# Changing a nanobody against a LytTR family regulator

The surface this nanobody covers is a stretch of beta strands and adjoining loops near the N-terminus of its target, a LytTR family transcriptional regulator from Sphingobacteriaceae. The sequence used here may be just one domain of that protein.

Target: MQQLILNSKHVLVFEPSGSKIRIVVLEEGIESVCRKETLKNLKRFLTSKETKIFKGRLQLHKVNDAVEIIVKDKPIAIISTASLEKILNNLQ

Starting nanobody: EVQLVESGGGLVQAGGSLRLSCAASGSNFIILLAGWYRQAPGKQRVVVASITRGGTASYSNSVKGRFTISRDNAKNTVYLQMNSLKPEDTAVYYCWLRISARKSYWGQGTQVTVSS

Predicted complex (target, then binder):
Amino acid sequence: MQQLILNSKHVLVFEPSGSKIRIVVLEEGIESVCRKETLKNLKRFLTSKETKIFKGRLQLHKVNDAVEIIVKDKPIAIISTASLEKILNNLQ
Amino acid sequence: EVQLVESGGGLVQAGGSLRLSCAASGSNFIILLAGWYRQAPGKQRVVVASITRGGTASYSNSVKGRFTISRDNAKNTVYLQMNSLKPEDTAVYYCWLRISARKSYWGQGTQVTVSS
């Protein structure tokens, strides 16, 4: 399990879920949205030409060297690609 | 059922230190993620620090370098060491625990007051 405080209201959590990782955004300690994805696909997103991953209530958008976190169509935080890569490397 | 008991709050002068404790009791649970939140008068409850079962901590920018979250898994207790306290740290501090993907608990809160 890995986690990152995004801002005053939100915590990003990466937790094991079988063969996948459960990506969760907590809002004031309560799960707001989640998405399951493989660690392989998450890492591939960071290095690929694709600028967006996931469709629906949780989305990640690459903008320059950063990843914007979109919850229910609202950008709530931006984290560096390096920070996300470090988190993903610590999940293995 | 899990019960949380917070302690260690109080009145302290600016520049001082306090240590908050959150003891969790109950049957057959594991703390997957723990955190401290705070709520100043008239403001929303905000996250201050969090820690994973493995001991990886994260902090809000406002407390980074001054506050340290830790946990004792054997005692099911979570701590917040608060150093270099400022008047803007004045708030009710809440312990929060996540024990499964879908189950979490809040403490009742402990008042921290930092006088200038």
């Amino acid at each position: 399990m890995q986690q990152l405080i995004l801002n005053s209201k939100h915590v990003l959590v990466f937790e094991p879920s079988g063969s996948k990782i459960r990506i969760v955004v907590l809002e004031e300690g309560i799960e707001s949205v989640c998405r399951k994805e493989t660690l392989k696909n998450l890492k591939r997103f960071l290095t690929s030409k694709e600028t967006k991953i996931f469709k629906g209530r949780l989305q990640l958008h690459k903008v320059n060297d950063a990843v914007e976190i979109i919850v229910k169509d609202k950008p709530i935080a931006i984290i560096s690609t390096a920070s996300l890569e470090k988190i993903l490397n610590n999940l293995q | 059922e899990v019960q949380l008991v917070e302690s260690g709050g109080g009145l302290v002068q600016a520049g001082g230190s306090l240590r908050l404790s959150c003891a969790a009791s109950g049957s057959n649970f594991i703390i997957l993620l723990a955190g401290w939140y705070r709520q100043a008068p008239g403001k929303q409850r905000v996250v201050v620090a969090s820690i994973t079962r493995g001991g990886t901590a994260s902090y809000s920018n406002s407390v980074k370098g001054r506050f340290t979250i830790s946990r004792d898994n054997a005692k099911n207790t979570v701590y917040l060491q608060m150093n270099s306290l400022k008047p803007e740290d004045t708030a009710v501090y809440y312990c929060w625990l996540r024990i499964s993907a879908r189950k979490s608990y809040w403490g009742q809160g402990t008042q921290v007051t930092v006088s200038s």

All structures and binding effects here come from computation, not measurement. Each round alters the template, meaning the best design so far, and is compared with it. Changes are always in the binder, which is numbered sequentially along its chain rather than by an antibody scheme.

Round 1. What does W to R at position 96 do to binding? Prediction: it impairs binding. In the template, this CDR3 tryptophan rests against target L26 and G29 and hydrogen-bonds to the G29 backbone. With arginine, no reliable pose emerges. A positive charge may be unwelcome beside that leucine.

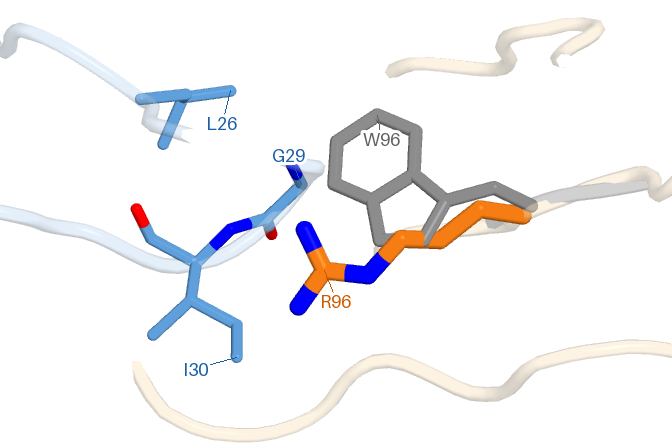
W to R at position 96, overlaid on the template's pose near target L26, G29 and I30, with the old side chain gray, the new one orange and target residues blue. These views use one predicted model apiece and draw its polar contacts as dashes; the text follows the consensus of the predictions, so the two can differ.

Round 2. What would you expect from L to Q at position 33? Prediction: weaker binding, likely. L33 in CDR1 lies against target Q3. Glutamine is similar in size but polar, and the variant's placement is uncertain, which suggests that this spot prefers a hydrophobic side chain.

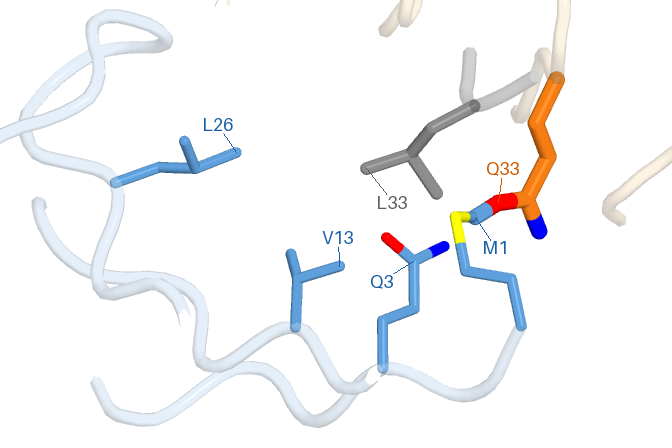
L to Q at position 33, with target M1, Q3, V13 and L26.

Round 3. Is a variant with L to F at position 32 and S to D at position 104 likely to gain or lose affinity? Prediction: likely to lose it. Binder L32 only grazes target M1, as S104 does target G29. With added bulk at one site and negative charge at the other, the pose becomes doubtful. Either change could be responsible.

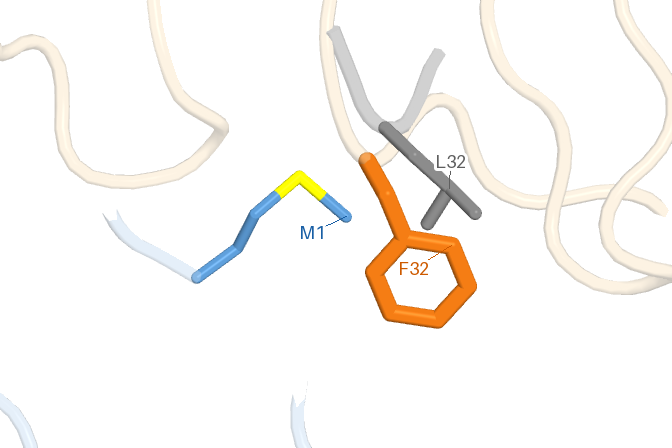
L to F at position 32, with target M1.

Round 4. Is R to H at position 98 likely to harm binding? Prediction: yes, likely harmful. R98 in CDR3 forms salt bridges with target E15 and E31, though it also sits near the like charge of target R22. The histidine variant has no dependable pose. Shorter and mostly uncharged, histidine probably gives up the bridges without offering much in return.

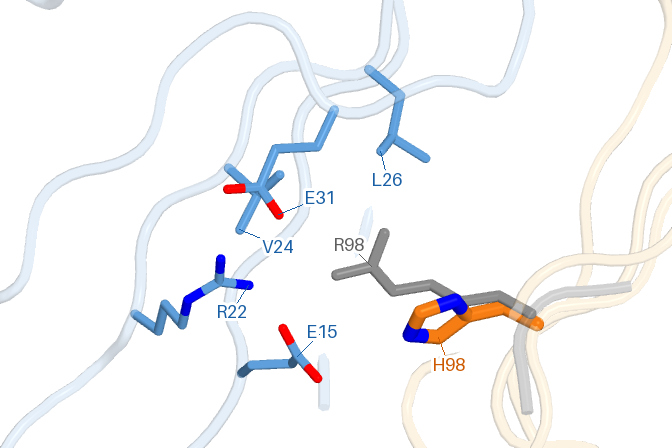
R to H at position 98, with target E15, R22, V24, L26 and E31.

Round 5. Which binds more strongly, the template or a variant with W to T at position 96? Prediction: neither; they look equivalent. Threonine keeps none of the tryptophan's contacts with target L26 and G29, so those seem dispensable. The trouble in round 1 was therefore more likely the arrival of arginine than the loss of the ring. The template keeps W96.

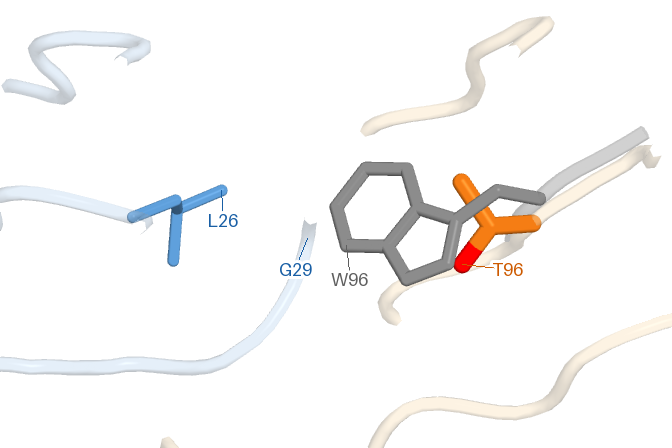
W to T at position 96, with target L26 and G29.

Round 6. Is T to V at position 52 better, worse or the same for binding? Prediction: worse. T52 in CDR2 sits against target M1, Q2 and Q3. Valine has nearly the same shape, yet the variant finds no convincing pose. The hydroxyl may suit these polar glutamines better than a methyl does.

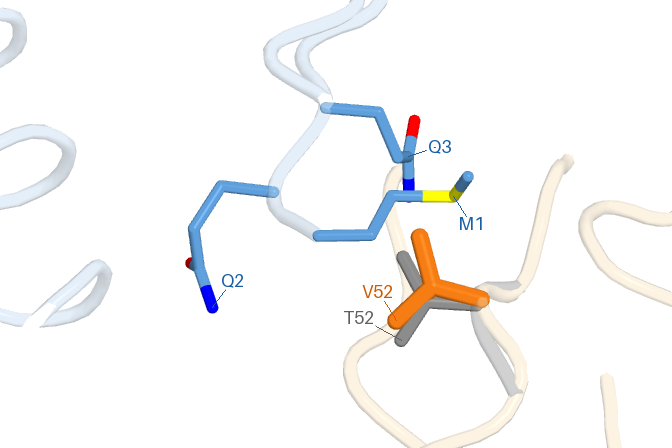
T to V at position 52, overlaid on the template's pose beside target M1, Q2 and Q3.

Round 7. How do T to N at position 56 and A to P at position 101 affect binding? Prediction: they impair it. Binder T56 hydrogen-bonds through its backbone to target Q3, while A101 brushes target E15, R22 and E31. The new complex cannot be placed with confidence. Proline might distort CDR3, but its effect cannot be separated from the asparagine's.

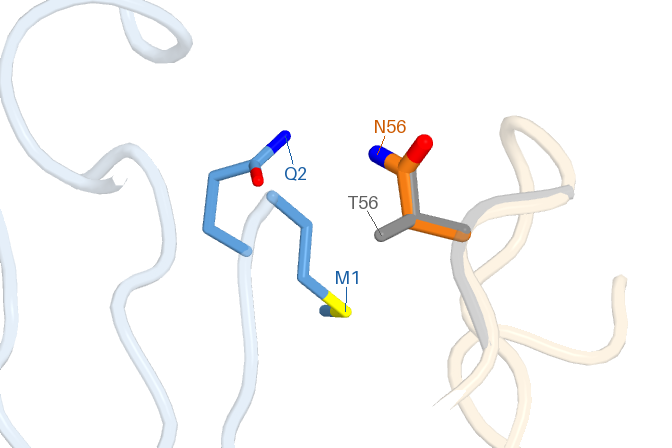
T to N at position 56, overlaid on the template's pose near target M1 and Q2.

Round 8. What should we expect from I to Y at position 31? Prediction: stronger binding, probably. Neither side chain at this CDR1 position touches the target consistently. Elsewhere, binder L33 gains contact with target M1, and R98 with target L26, so tyrosine may act indirectly by shifting the loops. This variant becomes the template.

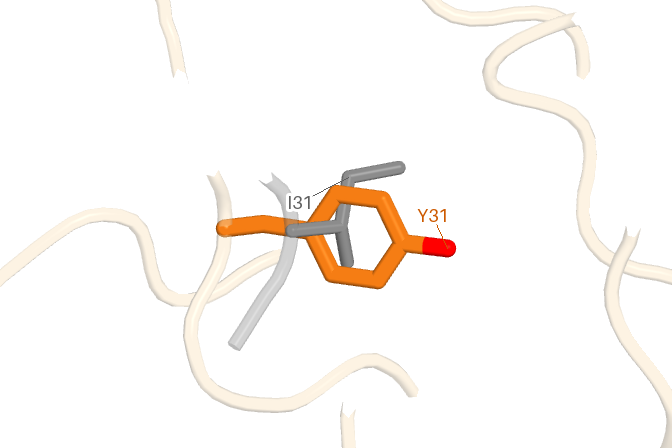
I to Y at position 31, with no target residue close enough to draw.

Round 9. Does S to L at position 58 gain or lose affinity? Prediction: likely a large loss. S58 in CDR2 nestles against target L4 and I5 and hydrogen-bonds to the I5 backbone. Leucine leaves the pose unresolved. Despite the hydrophobic neighbors, this site seems to call for a small side chain that can bond to the target's strand.

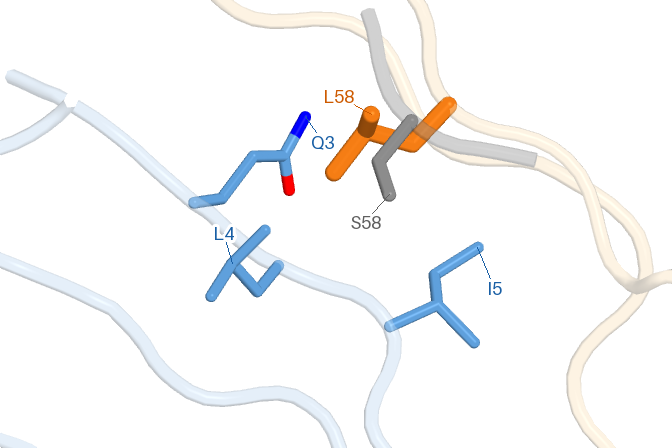
S to L at position 58, with target Q3, L4 and I5.

Round 10. Are I to V at position 51 and Y to K at position 59 likely to harm binding? Prediction: yes, likely harmful. Before and after, binder position 51 just skims target Q3 and position 59 skims target I5. The contacts explain neither the decline nor which change causes it.

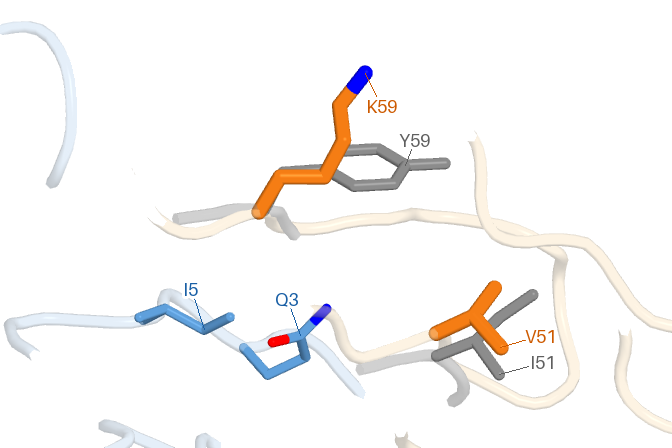
I to V at position 51 and Y to K at position 59, with target Q3 and I5.

Round 11. Which binds more strongly, the template or a variant with L to I at position 33 and T to E at position 56? Prediction: the variant appears stronger. Binder I33 stays against target Q3 but loses leucine's contact with M1. E56 keeps the backbone hydrogen bond to Q3 and adds bonds to that residue's side chain and backbone. Those bonds are a plausible source of the gain, though neither change is tested alone. Both enter the template.

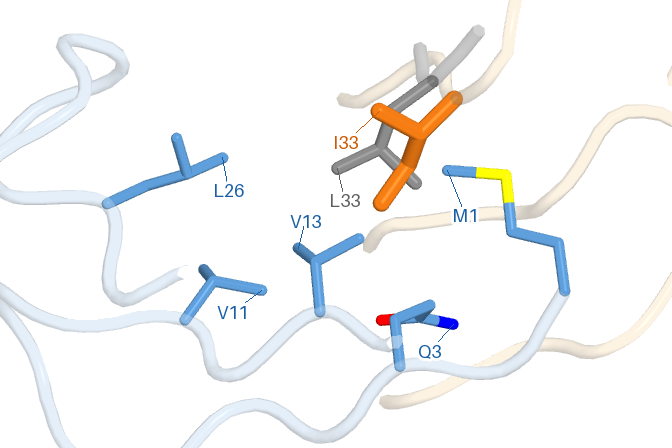
L to I at position 33, with target M1, Q3, V11, V13 and L26.

Round 12. Is a variant with L to I at position 32 and R to S at position 102 better, worse or the same? Prediction: worse. Binder I32 leans on target M1, as L32 now does in the template, and neither residue at position 102 holds a lasting contact. The contacts leave this result unexplained.

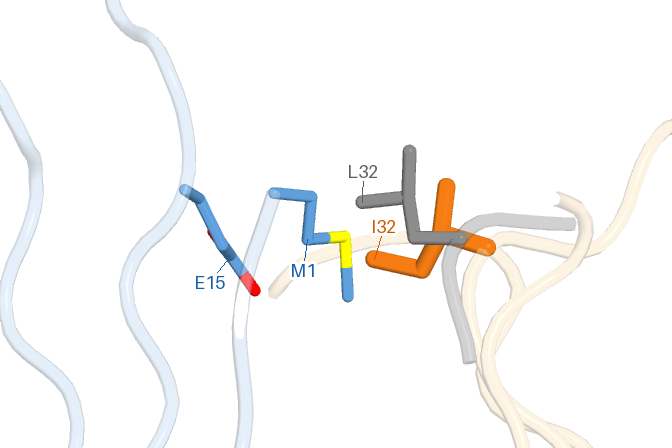
L to I at position 32, with target M1 and E15.

Round 13. What does F to R at position 29 do to binding? Prediction: it impairs binding. Neither residue at this CDR1 position makes steady contact with the target. The phenylalanine may support the loop's shape, but the interface itself offers no explanation.

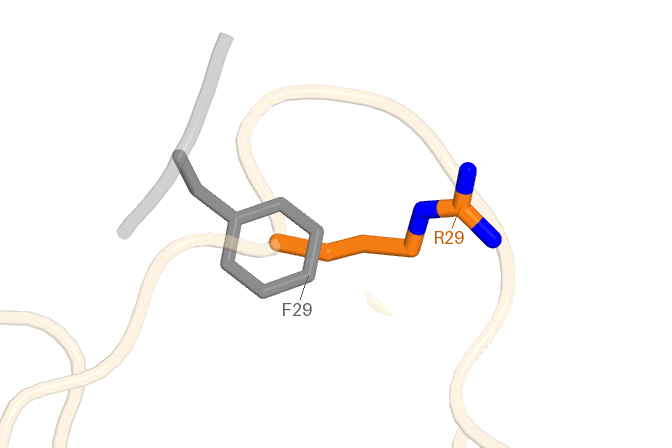
F to R at position 29, with no target residue close enough to draw.

Round 14. What would you expect from S to G at position 104? Prediction: weaker binding, likely. In the current template, S104 hydrogen-bonds to the backbone of target G29. Glycine loses that bond, while binder W96 loses its own to G29 and E56 loses one to target Q3. A new contact between binder I33 and target V13 apparently cannot compensate. The serine may help hold CDR3 against the target's loop.

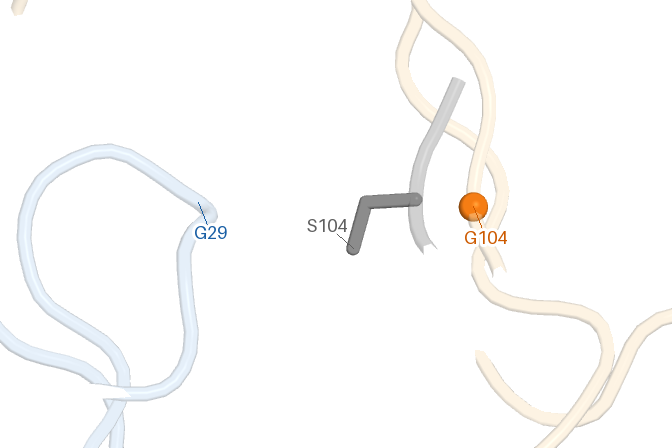
S to G at position 104, with target G29.

Round 15. Is I to F at position 51 likely to gain or lose affinity? Prediction: likely to lose a great deal. Both residues make only glancing contact with target Q3. However, binder I33 loses its packing against Q3 and E56 loses a hydrogen bond to it, while I33 picks up target V13 and binder W106 meets target E28. The larger ring may disturb how the binder fits around Q3.

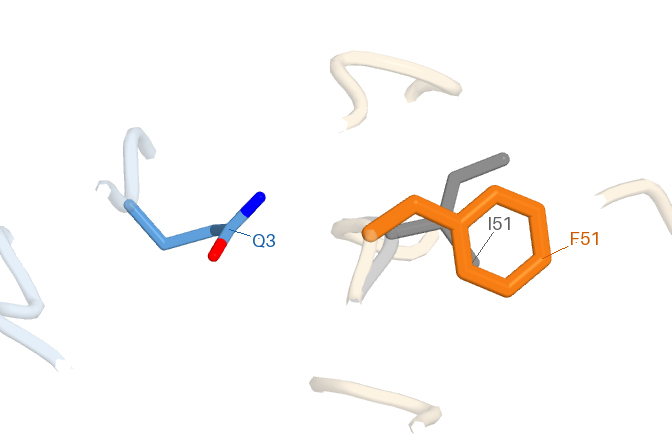
I to F at position 51, with target Q3.

Round 16. Is S to V at position 58 likely to harm binding? Prediction: yes, likely very harmful. Serine's contacts with target L4 and I5 give way to an uncertain pose. Valine is smaller than the leucine of round 9, but it too is bulkier than serine and lacks a hydroxyl to bond with the I5 backbone. Either feature could explain both results.

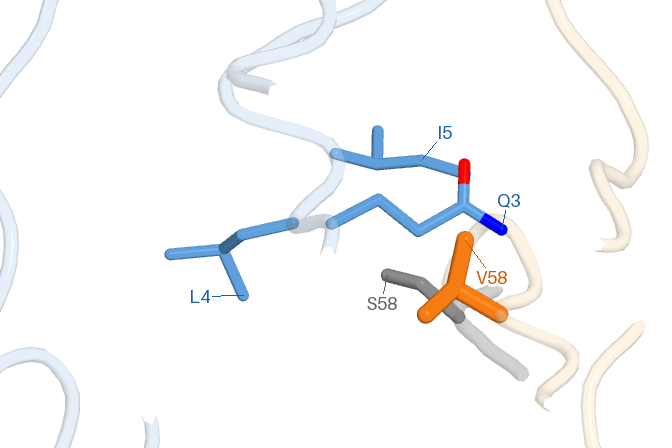
S to V at position 58, with target Q3, L4 and I5.

Round 17. Which binds more strongly, the template or a variant with R to W at position 98? Prediction: the variant appears far stronger. Arginine's salt bridges to target E15 and E31 disappear, as does its awkward proximity to R22. Tryptophan keeps the contact with target L26 and spreads onto V13 and V24. Binder I33 also reaches V13, though V47 loses target V11. Covering this hydrophobic patch seems worth more than the bridges, and the smaller, more polar histidine of round 4 presumably could not do it. W98 joins the template.

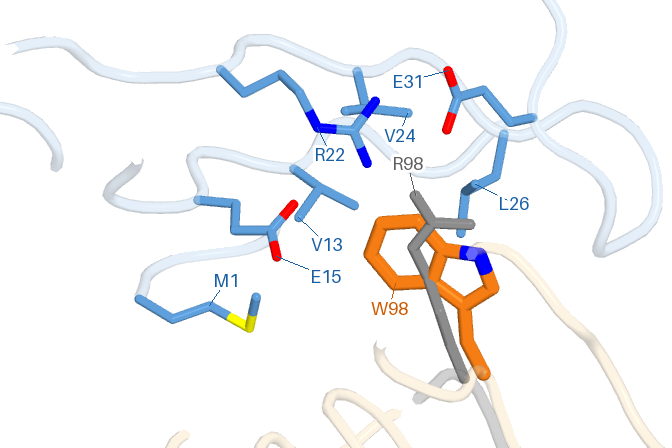
R to W at position 98, with target V13, E15, R22, V24, L26 and E31.

Round 18. Is L to E at position 32 better, worse or the same for binding? Prediction: much worse. Glutamate still touches target M1, but binder T52 loses M1 and W98 loses target V24. A negative charge probably sits poorly against methionine and near target E15.

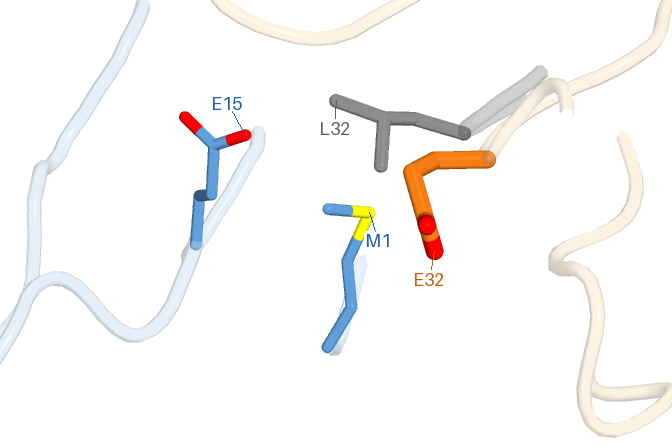
L to E at position 32, with target M1 and E15.

Round 19. What does I to P at position 33 do to binding? Prediction: it impairs binding severely. Binder I33 now fits against target M1, Q3 and V13, whereas proline yields no trustworthy pose. Its ring reaches less far and constrains the backbone, which may undo that packing.

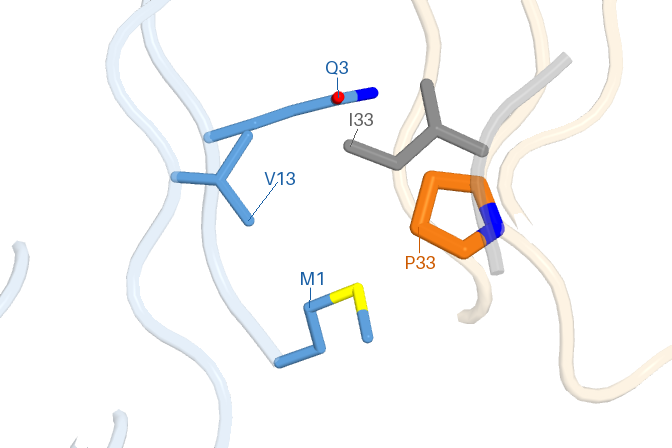
I to P at position 33, with target M1, Q3 and V13.

The best design overall is the one from round 17, carrying Y31, I33, E56 and W98. Its modelled interface is confident, and it is predicted to bind far more strongly than the starting nanobody.

Final nanobody: EVQLVESGGGLVQAGGSLRLSCAASGSNFIYLIAGWYRQAPGKQRVVVASITRGGEASYSNSVKGRFTISRDNAKNTVYLQMNSLKPEDTAVYYCWLWISARKSYWGQGTQVTVSS

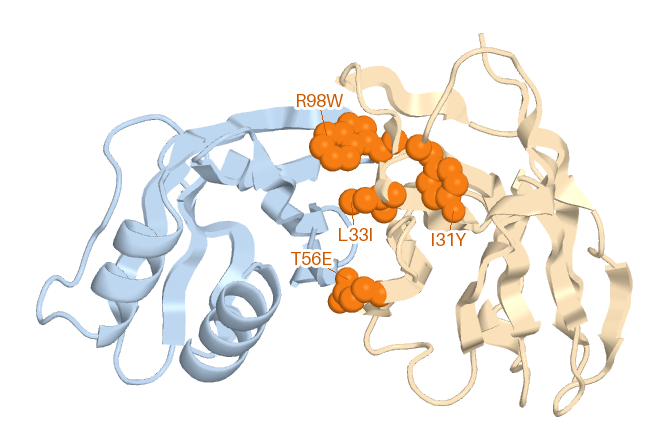
The final complex, with the target pale blue, the binder pale orange and the side chains that differ from the start as orange spheres.

So what does this target want from a binder? The predictions favor hydrophobic cover for its V13, V24 and L26, best supplied here by tryptophan at binder position 98. Beside it, they favor leucine at 32 and isoleucine at 33, both against target M1, with I33 also reaching Q3 and V13. Tyrosine at 31 appears to help indirectly.

Along the target's first strand, the predictions favor small or polar partners: binder S50 and E56 bonding to Q3, T52 against M1 and Q3, and S58 bonding to the I5 backbone. At the target's G29 loop they favor serine at 104, while position 96 accepts either tryptophan or threonine. The final model also pairs binder R102 with target E31, and uses framework residues that no round changes: Y37 at target E28 and G29, Q44 at K9, and V46 and V47 around S8.

The predictions argue most strongly against leucine or valine at binder position 58, phenylalanine at 51, glutamate at 32 and proline at 33. They also disfavor arginine at 29 or 96, glutamine at 33, valine at 52, histidine at 98 and glycine at 104.